Interviewer: What is the target?

Designer: An NAD(P)-binding protein from the fungal group Marasmiineae, possibly just one domain of it. The site combines a largely hydrophobic helix face with neighboring strands and loops.

Interviewer: The target sequence is MSQESEYNRVILVTGSNTGIGFQLVRLLAAKGHTVYLAARRVDAGKEAQQKLKTEHGLEVKFVHLDLHDIKSIETAKDTIEKEEGRLDVLVNNAGMASSTDLDHPSNRSTSDSTT

The starting nanobody, our first reference, is QVQLVESGGGPVEAGGSLRLSCAASGRTSRNIVMAWFRQAPGKEREFLSVLVYSLDLSSIADSVKGRFTMSRDPAKITVYLQMNGLKPEDTAVYYCAAVGISFHPSEDLRSSGLDWGQGTQVTVSS

Folding the sequences together gives this model.
């Protein structure tokens, strides 16, 4: 199937309240995809969600996701399944490097959350 | 996991143009997101652009829209940043970053995250 016939994908981006994840959520939502912004901290995720709405005019969905907590992983997957009926794309931006929300490139993990 | 090598930086006169390249190697696939950032002396790192390689979808930061363009090589895992109308305030180290994506979400969520290149210096003289 051509990529043009699948423009409205359901997408989850982990660790997406900052950094590349946030910018990817912005890009994908601007193209009309249904995008789930995921964050380990609910308040940080809600701030990012609001920033997309107020600063960019973009509506995205939010799910709490802590990769150290299997139950939160299961809950996030269940939420998306209930609301959307499917998940088409996963971008695992967070990985297992959970302490990597630094905004300095020399630290090998980067986040724009501190700027 | 993925090695990123930036190139194409250097000195340039104000108003000039440069094209930066970032080549990905190692455990690569077309299921990758690649991005450009820059960090000017004494400043925080700034997002410039992001590209979802397999979908050929890109976005550019508002601060450089109209002057900078991100693109990809369709044949090899390489992205470009075309920079036109350069100003002294564009002087910075430019960094490439990448993260893998899955179109089949059975992938283990505990895998590694971001990879970064070493950076390439762009210096814009007046």
């Amino acid at each position: 199937m051509s990529q043009e016939s699948e423009y409205n994908r359901v997408i989850l981006v982990t660790g997406s309240n900052t950094g590349i994840g946030f910018q990817l959520v912005r890009l994908l939502a601007a193209k009309g995809h249904t995008v789930y912004l995921a964050a380990r901290r609910v308040d940080a995720g809600k701030e990012a969600q609001q920033k997309l709405k107020t600063e960019h005019g973009l509506e995205v969905k939010f799910v709490h996701l802590d990769l150290h907590d299997i139950k939160s992983i299961e809950t996030a997957k269940d939420t998306i399944e209930k609301e959307e009926g499917r998940l088409d794309v996963l971008v695992n931006n967070a990985g297992m490097a959970s302490s990597t929300d630094l905004d300095h490139p020399s630290n090998r993990s980067t986040s724009d959350s501190t700027t | 996991q993925v090695q990123l090598v930036e190139s194409g930086g250097g000195p340039v006169e104000a108003g000039g143009s440069l094209r930066l390249s970032c080549a990905a190697s190692g455990r690569t696939s077309r299921n990758i997101v690649m991005a450009w950032f820059r960090q000017a002396p004494g400043k925080e790192r700034e997002f410039l652009s992001v590209l979802v390689y397999s979908l050929d979808l890109s976005s550019i930061a508002d601060s450089v829209k109209g002057r900078f363009t991100m693109s990809r090589d369709p044949a090899k895992i390489t992205v470009y940043l075309q920079m036109n109308g350069l100003k002294p305030e564009d002087t910075a180290v430019y960094y490439c970053a990448a993260v893998g994506i899955s179109f089949h979400p059975s992938e283990d969520l505990r895998s590694s995250g971001l990879d970064w290149g070493q950076g390439t210096q762009v210096t814009v003289s007046s």

How do they meet?

Designer: Numbering is sequential along each chain. The nanobody's CDR1, CDR2 and framework cover the target helix around Ile20, Leu24 and Leu27, while CDR3 lies along target Val89 to Met96. All structures and binding outcomes here are computed estimates, and none has been measured.

Interviewer: What does Ser102→Glu do? This CDR3 serine rests against target Leu90, and their backbones share a hydrogen bond.

Designer: It is predicted to be harmless, and the reference stays. Glutamate keeps both interactions, probably because a backbone bond depends little on the side chain. Elsewhere, binder Pro105 gains contact with target Leu90, while binder Arg110 leaves target Met96.

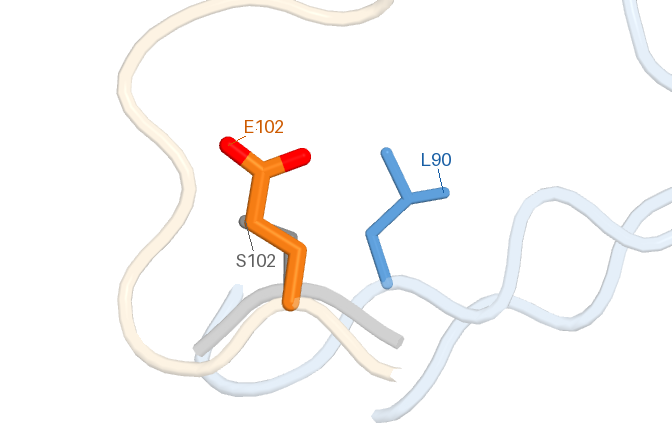
Ser102→Glu beside target Leu90, with the old side chain gray, the new one orange and target residues blue. Each close-up shows one of several predicted models, with close polar atoms joined by dashes; some don't hold up in repeat predictions, and the text doesn't count them.

Interviewer: And Pro105→Lys/Arg110→Leu, both in CDR3? The proline grazes target Leu87, and the arginine leans on target Met96.

Designer: Computed binding goes down. The mutant has no reliable placement, so its contacts can't be read, and neither mutation can be singled out.

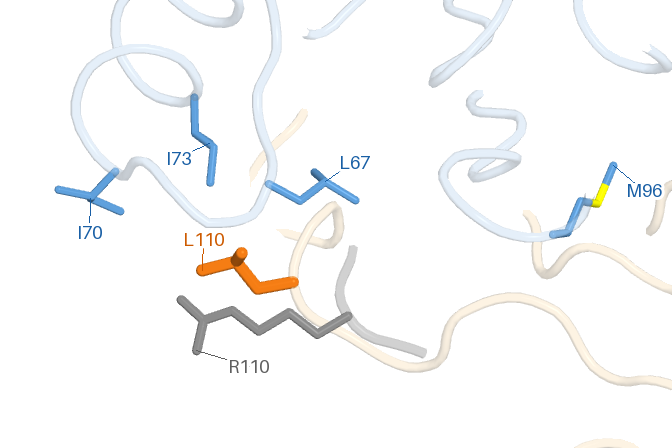
Arg110→Leu with target Leu67, Ile70, Ile73 and Met96.

Interviewer: In CDR1, Val33 sits against target Leu24. What about Val33→Phe?

Designer: That is expected to be a weaker binder, with no dependable docking. Phenylalanine is hydrophobic too, but its ring may be too large for the space against the helix.

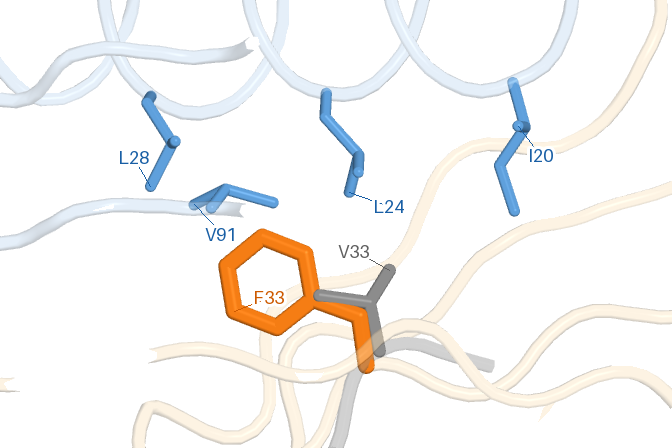
Val33→Phe with target Ile20, Leu24, Leu28 and Val91.

Interviewer: Gly113 in CDR3 skims the target loop from Asn92 to Gly95. How does Gly113→Leu fare?

Designer: Computed binding is about the same. The nanobody repositions and its Pro105 meets target Leu90, but the leucine only brushes target Gly95, apparently finding no pocket to fill.

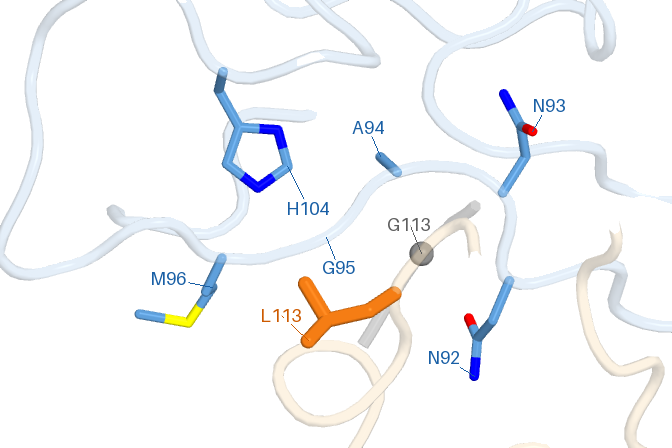
Gly113→Leu beside the target loop from Asn92 to Met96.

Interviewer: Consider Leu109→Ile in CDR3. The leucine contacts target Leu67, Ile73, Leu90 and Asn92, and its backbone hydrogen-bonds to that asparagine.

Designer: No real change is predicted, though the mutant's placement is uncertain. I can't say whether isoleucine keeps those contacts, and the reference stands.

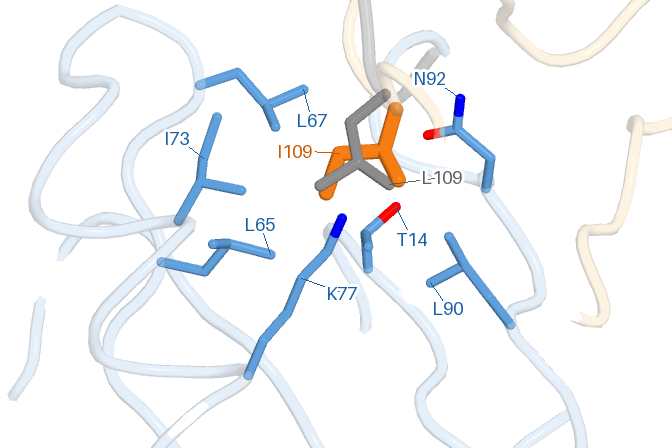
Leu109→Ile among target Leu67, Ile73, Leu90 and Asn92.

Interviewer: What of Ser112→Leu, where the CDR3 serine lightly touches target Asn92 and Gly95?

Designer: It is predicted to weaken binding, and no trustworthy arrangement emerges. A bulky, oily side chain may fit poorly against this polar stretch of loop.

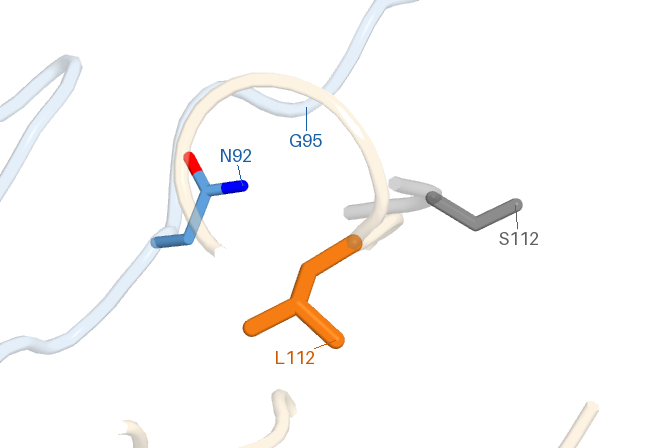
Ser112→Leu near target Asn92 and Gly95, with the mutant laid onto the earlier design's pose.

Interviewer: Over in CDR2, Val52 just reaches target Leu24, Leu27 and Leu28. What happens with Val52→Lys?

Designer: The mutation is predicted to be harmful. There is no convincing complex to inspect, but placing a charge among leucines, without a partner, would plausibly be costly.

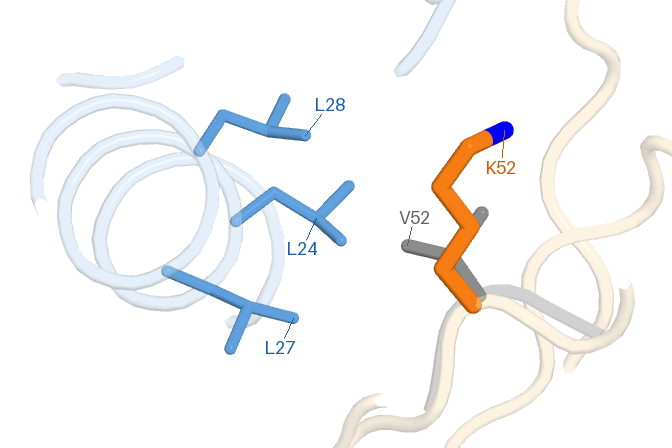
Val52→Lys with target Leu24, Leu27 and Leu28.

Interviewer: Take Pro105→Thr/Arg110→Gly, replacing the residues near target Leu87 and Met96 again.

Designer: Computed binding goes down, and the docking is unresolved. Losing proline while adding glycine could loosen CDR3, although the two effects can't be separated.

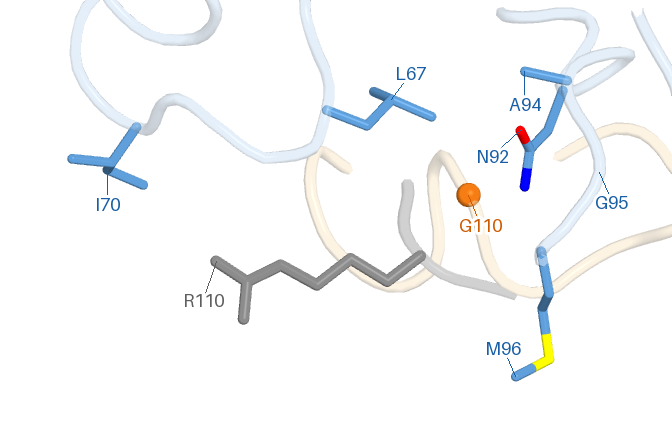
Arg110→Gly with target Leu67, Ile70, Asn92 and Met96.

Interviewer: How about Leu109→Pro/Leu114→Val in CDR3? Leu109 contacts target Leu67, Ile73, Leu90 and Asn92, while Leu114 lies against target Ile20.

Designer: This mutant is expected to be a stronger binder and becomes the reference. Pro109 keeps target Leu67 and Ile73 but gives up Leu90 and Asn92, including the hydrogen bond. Val114 holds target Ile20 and adds Asn93. Binder Val99 now meets target Asn92 and Asn93, and binder Gly100 bonds backbone to backbone with Asn92. The smaller residues may let CDR3 settle closer, but the credit belongs to the pair.

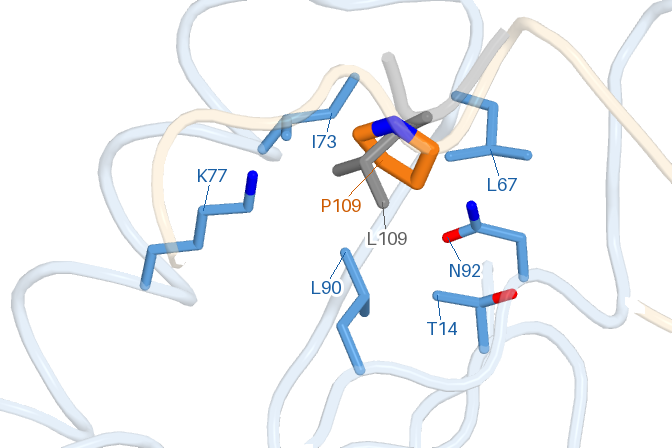
Leu109→Pro among target Leu67, Ile73, Leu90 and Asn92.

Interviewer: In this reference, binder Ser112 shares a backbone hydrogen bond with target Gly95. What does Ser112→Leu do here?

Designer: It is again predicted to weaken binding. Leucine presses against target Asn92 and Gly95, but the backbone bond disappears and the nanobody moves. Binder Ser59 gains a hydrogen bond to target Arg26, while binder Val99 loses target Val91 and Asn92, and binder Arg110 loses Met96. The bulk seems to cost more nearby than it adds.

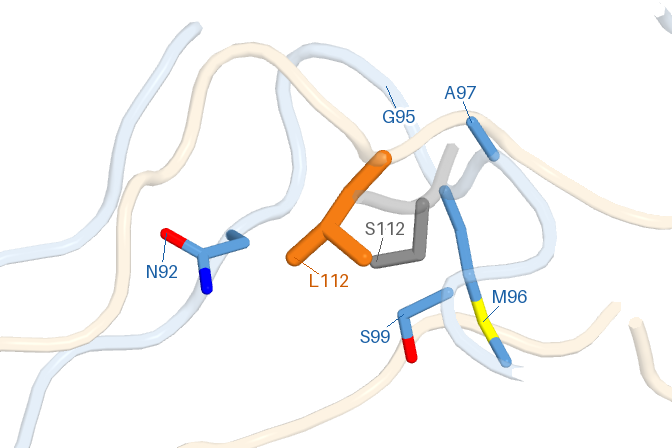
Ser112→Leu near target Asn92, Gly95 and Met96, with the old binder laid onto the new pose.

Interviewer: And Ser102→Thr, at the backbone bond to target Leu90?

Designer: Computed binding holds level, so the serine stays. The bond survives a repositioning in which binder Asp62 forms a salt bridge with target Arg26, while binder contacts with target Lys77, Leu87 and Asn92 are lost. Those changes may roughly cancel.

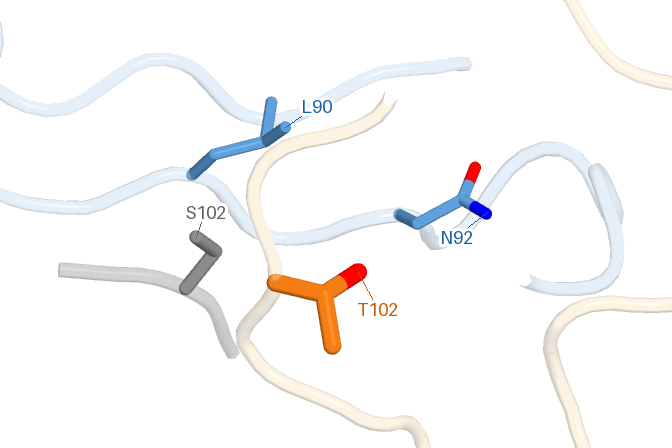
Ser102→Thr beside target Leu90 and Asn92, with the old binder laid onto the new pose.

Interviewer: Asp108 in CDR3 makes only glancing contact with target Asn92. What comes of Asp108→Pro?

Designer: Computed binding goes up sharply, making this the reference. The proline itself only skims target Ile73 and Leu90, but the nanobody resettles. Binder His104 forms a backbone bond with target Asp88, Pro105 meets target Val89, and Asp62 makes the salt bridge to target Arg26. Binder Val99 and Gly100 let go of target Asn92, and Pro105 loses a hydrogen bond to target Lys77. I infer that adjacent prolines stiffen CDR3 in a favorable shape, and removing a charge near hydrophobic residues may also help.

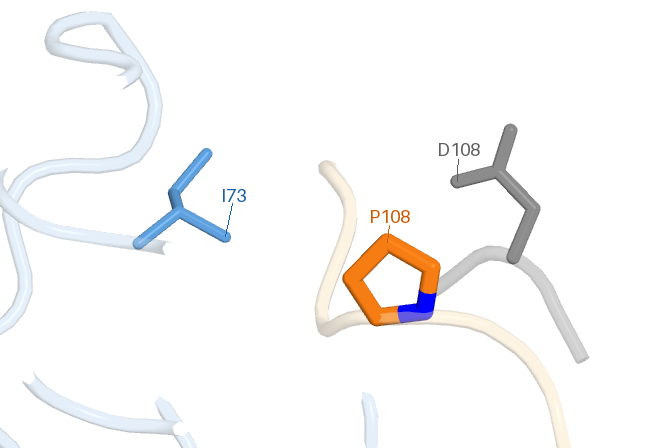
Asp108→Pro near target Ile73, with the old binder laid onto the new pose.

Interviewer: Ser102 still has its backbone bond to target Leu90. What about Ser102→Glu in this setting?

Designer: Here it is predicted to be helpful, and it joins the reference. Glutamate keeps that bond and adds a hydrogen bond to target Asn92. It made no difference in the starting design, so the remodelled CDR3 probably brings the asparagine within reach.

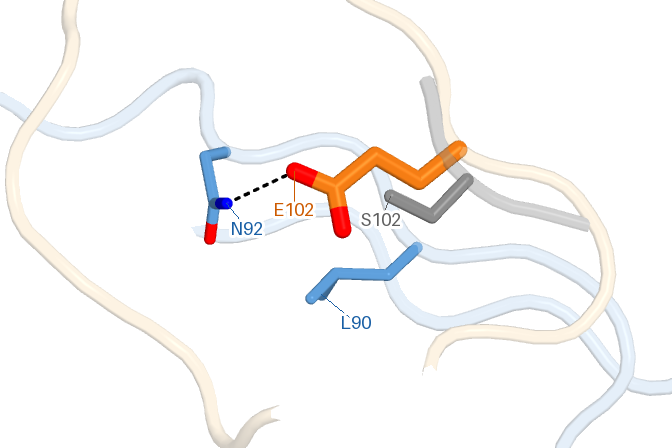
Ser102→Glu with target Leu90 and Asn92.

Interviewer: Binder Gly113 now bonds through its backbone to target Asn92 and Ala94. What does Gly113→Thr do?

Designer: It is predicted to be harmless, with no gain to carry forward. Threonine makes no lasting target contact, but binder Ser112 picks up a hydrogen bond to the backbone of target Asn92, which may compensate.

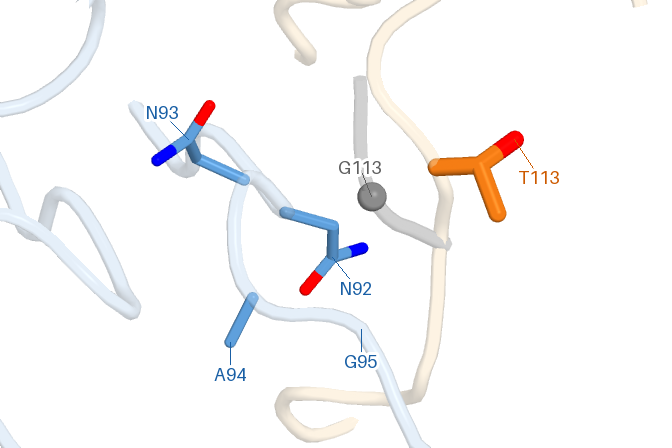
Gly113→Thr beside target Asn92, Asn93, Ala94 and Gly95.

Interviewer: What about Glu102→Ile/Pro109→Leu? The glutamate bonds to target Leu90 and Asn92, and the proline sits against target Leu65 and Ile73.

Designer: That is expected to be a much weaker binder. Ile102 keeps the backbone bond and leans on target Leu90, but loses Asn92. Leu109 reaches target Leu67, Ile73, Lys77 and Leu90. The nanobody shifts, gaining contacts through Ser59 and Pro105, yet its Ile101 and Pro105 leave target Val89, and its Ser112 stops resting on target Asn92. Extra hydrophobic contact apparently can't replace the earlier fit, though neither mutation can be blamed alone.

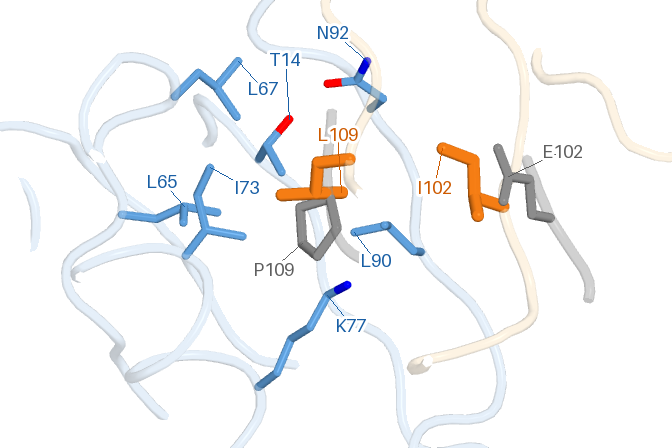
Glu102→Ile/Pro109→Leu among target Leu65, Leu67, Ile73, Lys77, Leu90 and Asn92.

Interviewer: And Gly113→Asn, replacing the glycine bonded to target Asn92 and Ala94?

Designer: Computed binding is essentially unchanged, so glycine remains. Asparagine forms no persistent contact with the target, and the contacts don't explain why losing those bonds costs so little.

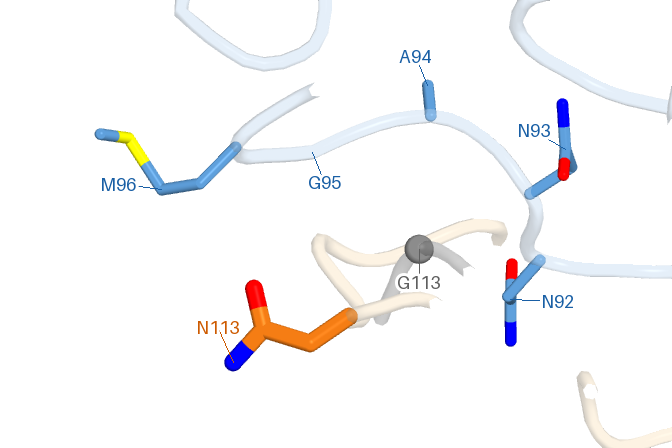
Gly113→Asn beside the target loop from Asn92 to Met96.

Interviewer: Which design is best overall?

Designer: The one carrying Ser102→Glu/Asp108→Pro/Leu109→Pro/Leu114→Val. It is expected to be a far stronger binder than the start, and its interface is modelled with confidence. Its sequence is QVQLVESGGGPVEAGGSLRLSCAASGRTSRNIVMAWFRQAPGKEREFLSVLVYSLDLSSIADSVKGRFTMSRDPAKITVYLQMNGLKPEDTAVYYCAAVGIEFHPSEPPRSSGVDWGQGTQVTVSS

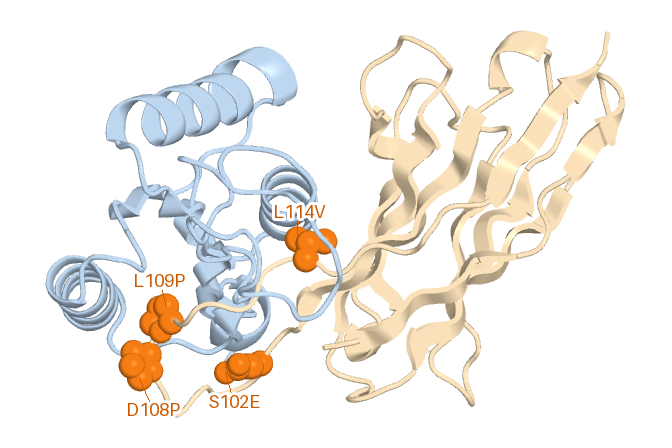
The final complex, with the target pale blue, the binder pale orange and side chains that differ from the start as orange spheres.

Interviewer: So what does this target want from a binder?

Designer: The predictions favor hydrophobic cover for the target helix: binder Ala35, Phe37 and Val114 on Ile20, Val33 on Leu24, and Val50 and Leu57 on Leu27. Along the target strand at Val89 and Val91, they favor nonpolar side chains at binder positions 99, 101, 103 and 105.

Backbone hydrogen bonds tie binder positions 102 and 104 to target Leu90 and Asp88, and positions 112 and 113 to the target loop at Asn92 and Ala94. Proline is favored at binder position 108, alongside Pro109 against target Leu65 and Ile73. In that setting, glutamate at 102 is favored, reaching target Asn92. Position 113 tolerates several side chains without predicted benefit.

The predictions argue against a large ring at binder position 33, lysine at 52 and leucine at 112. They also disfavor replacing Pro105 and Arg110 together, or trading Glu102 and Pro109 together for bulky hydrophobic residues.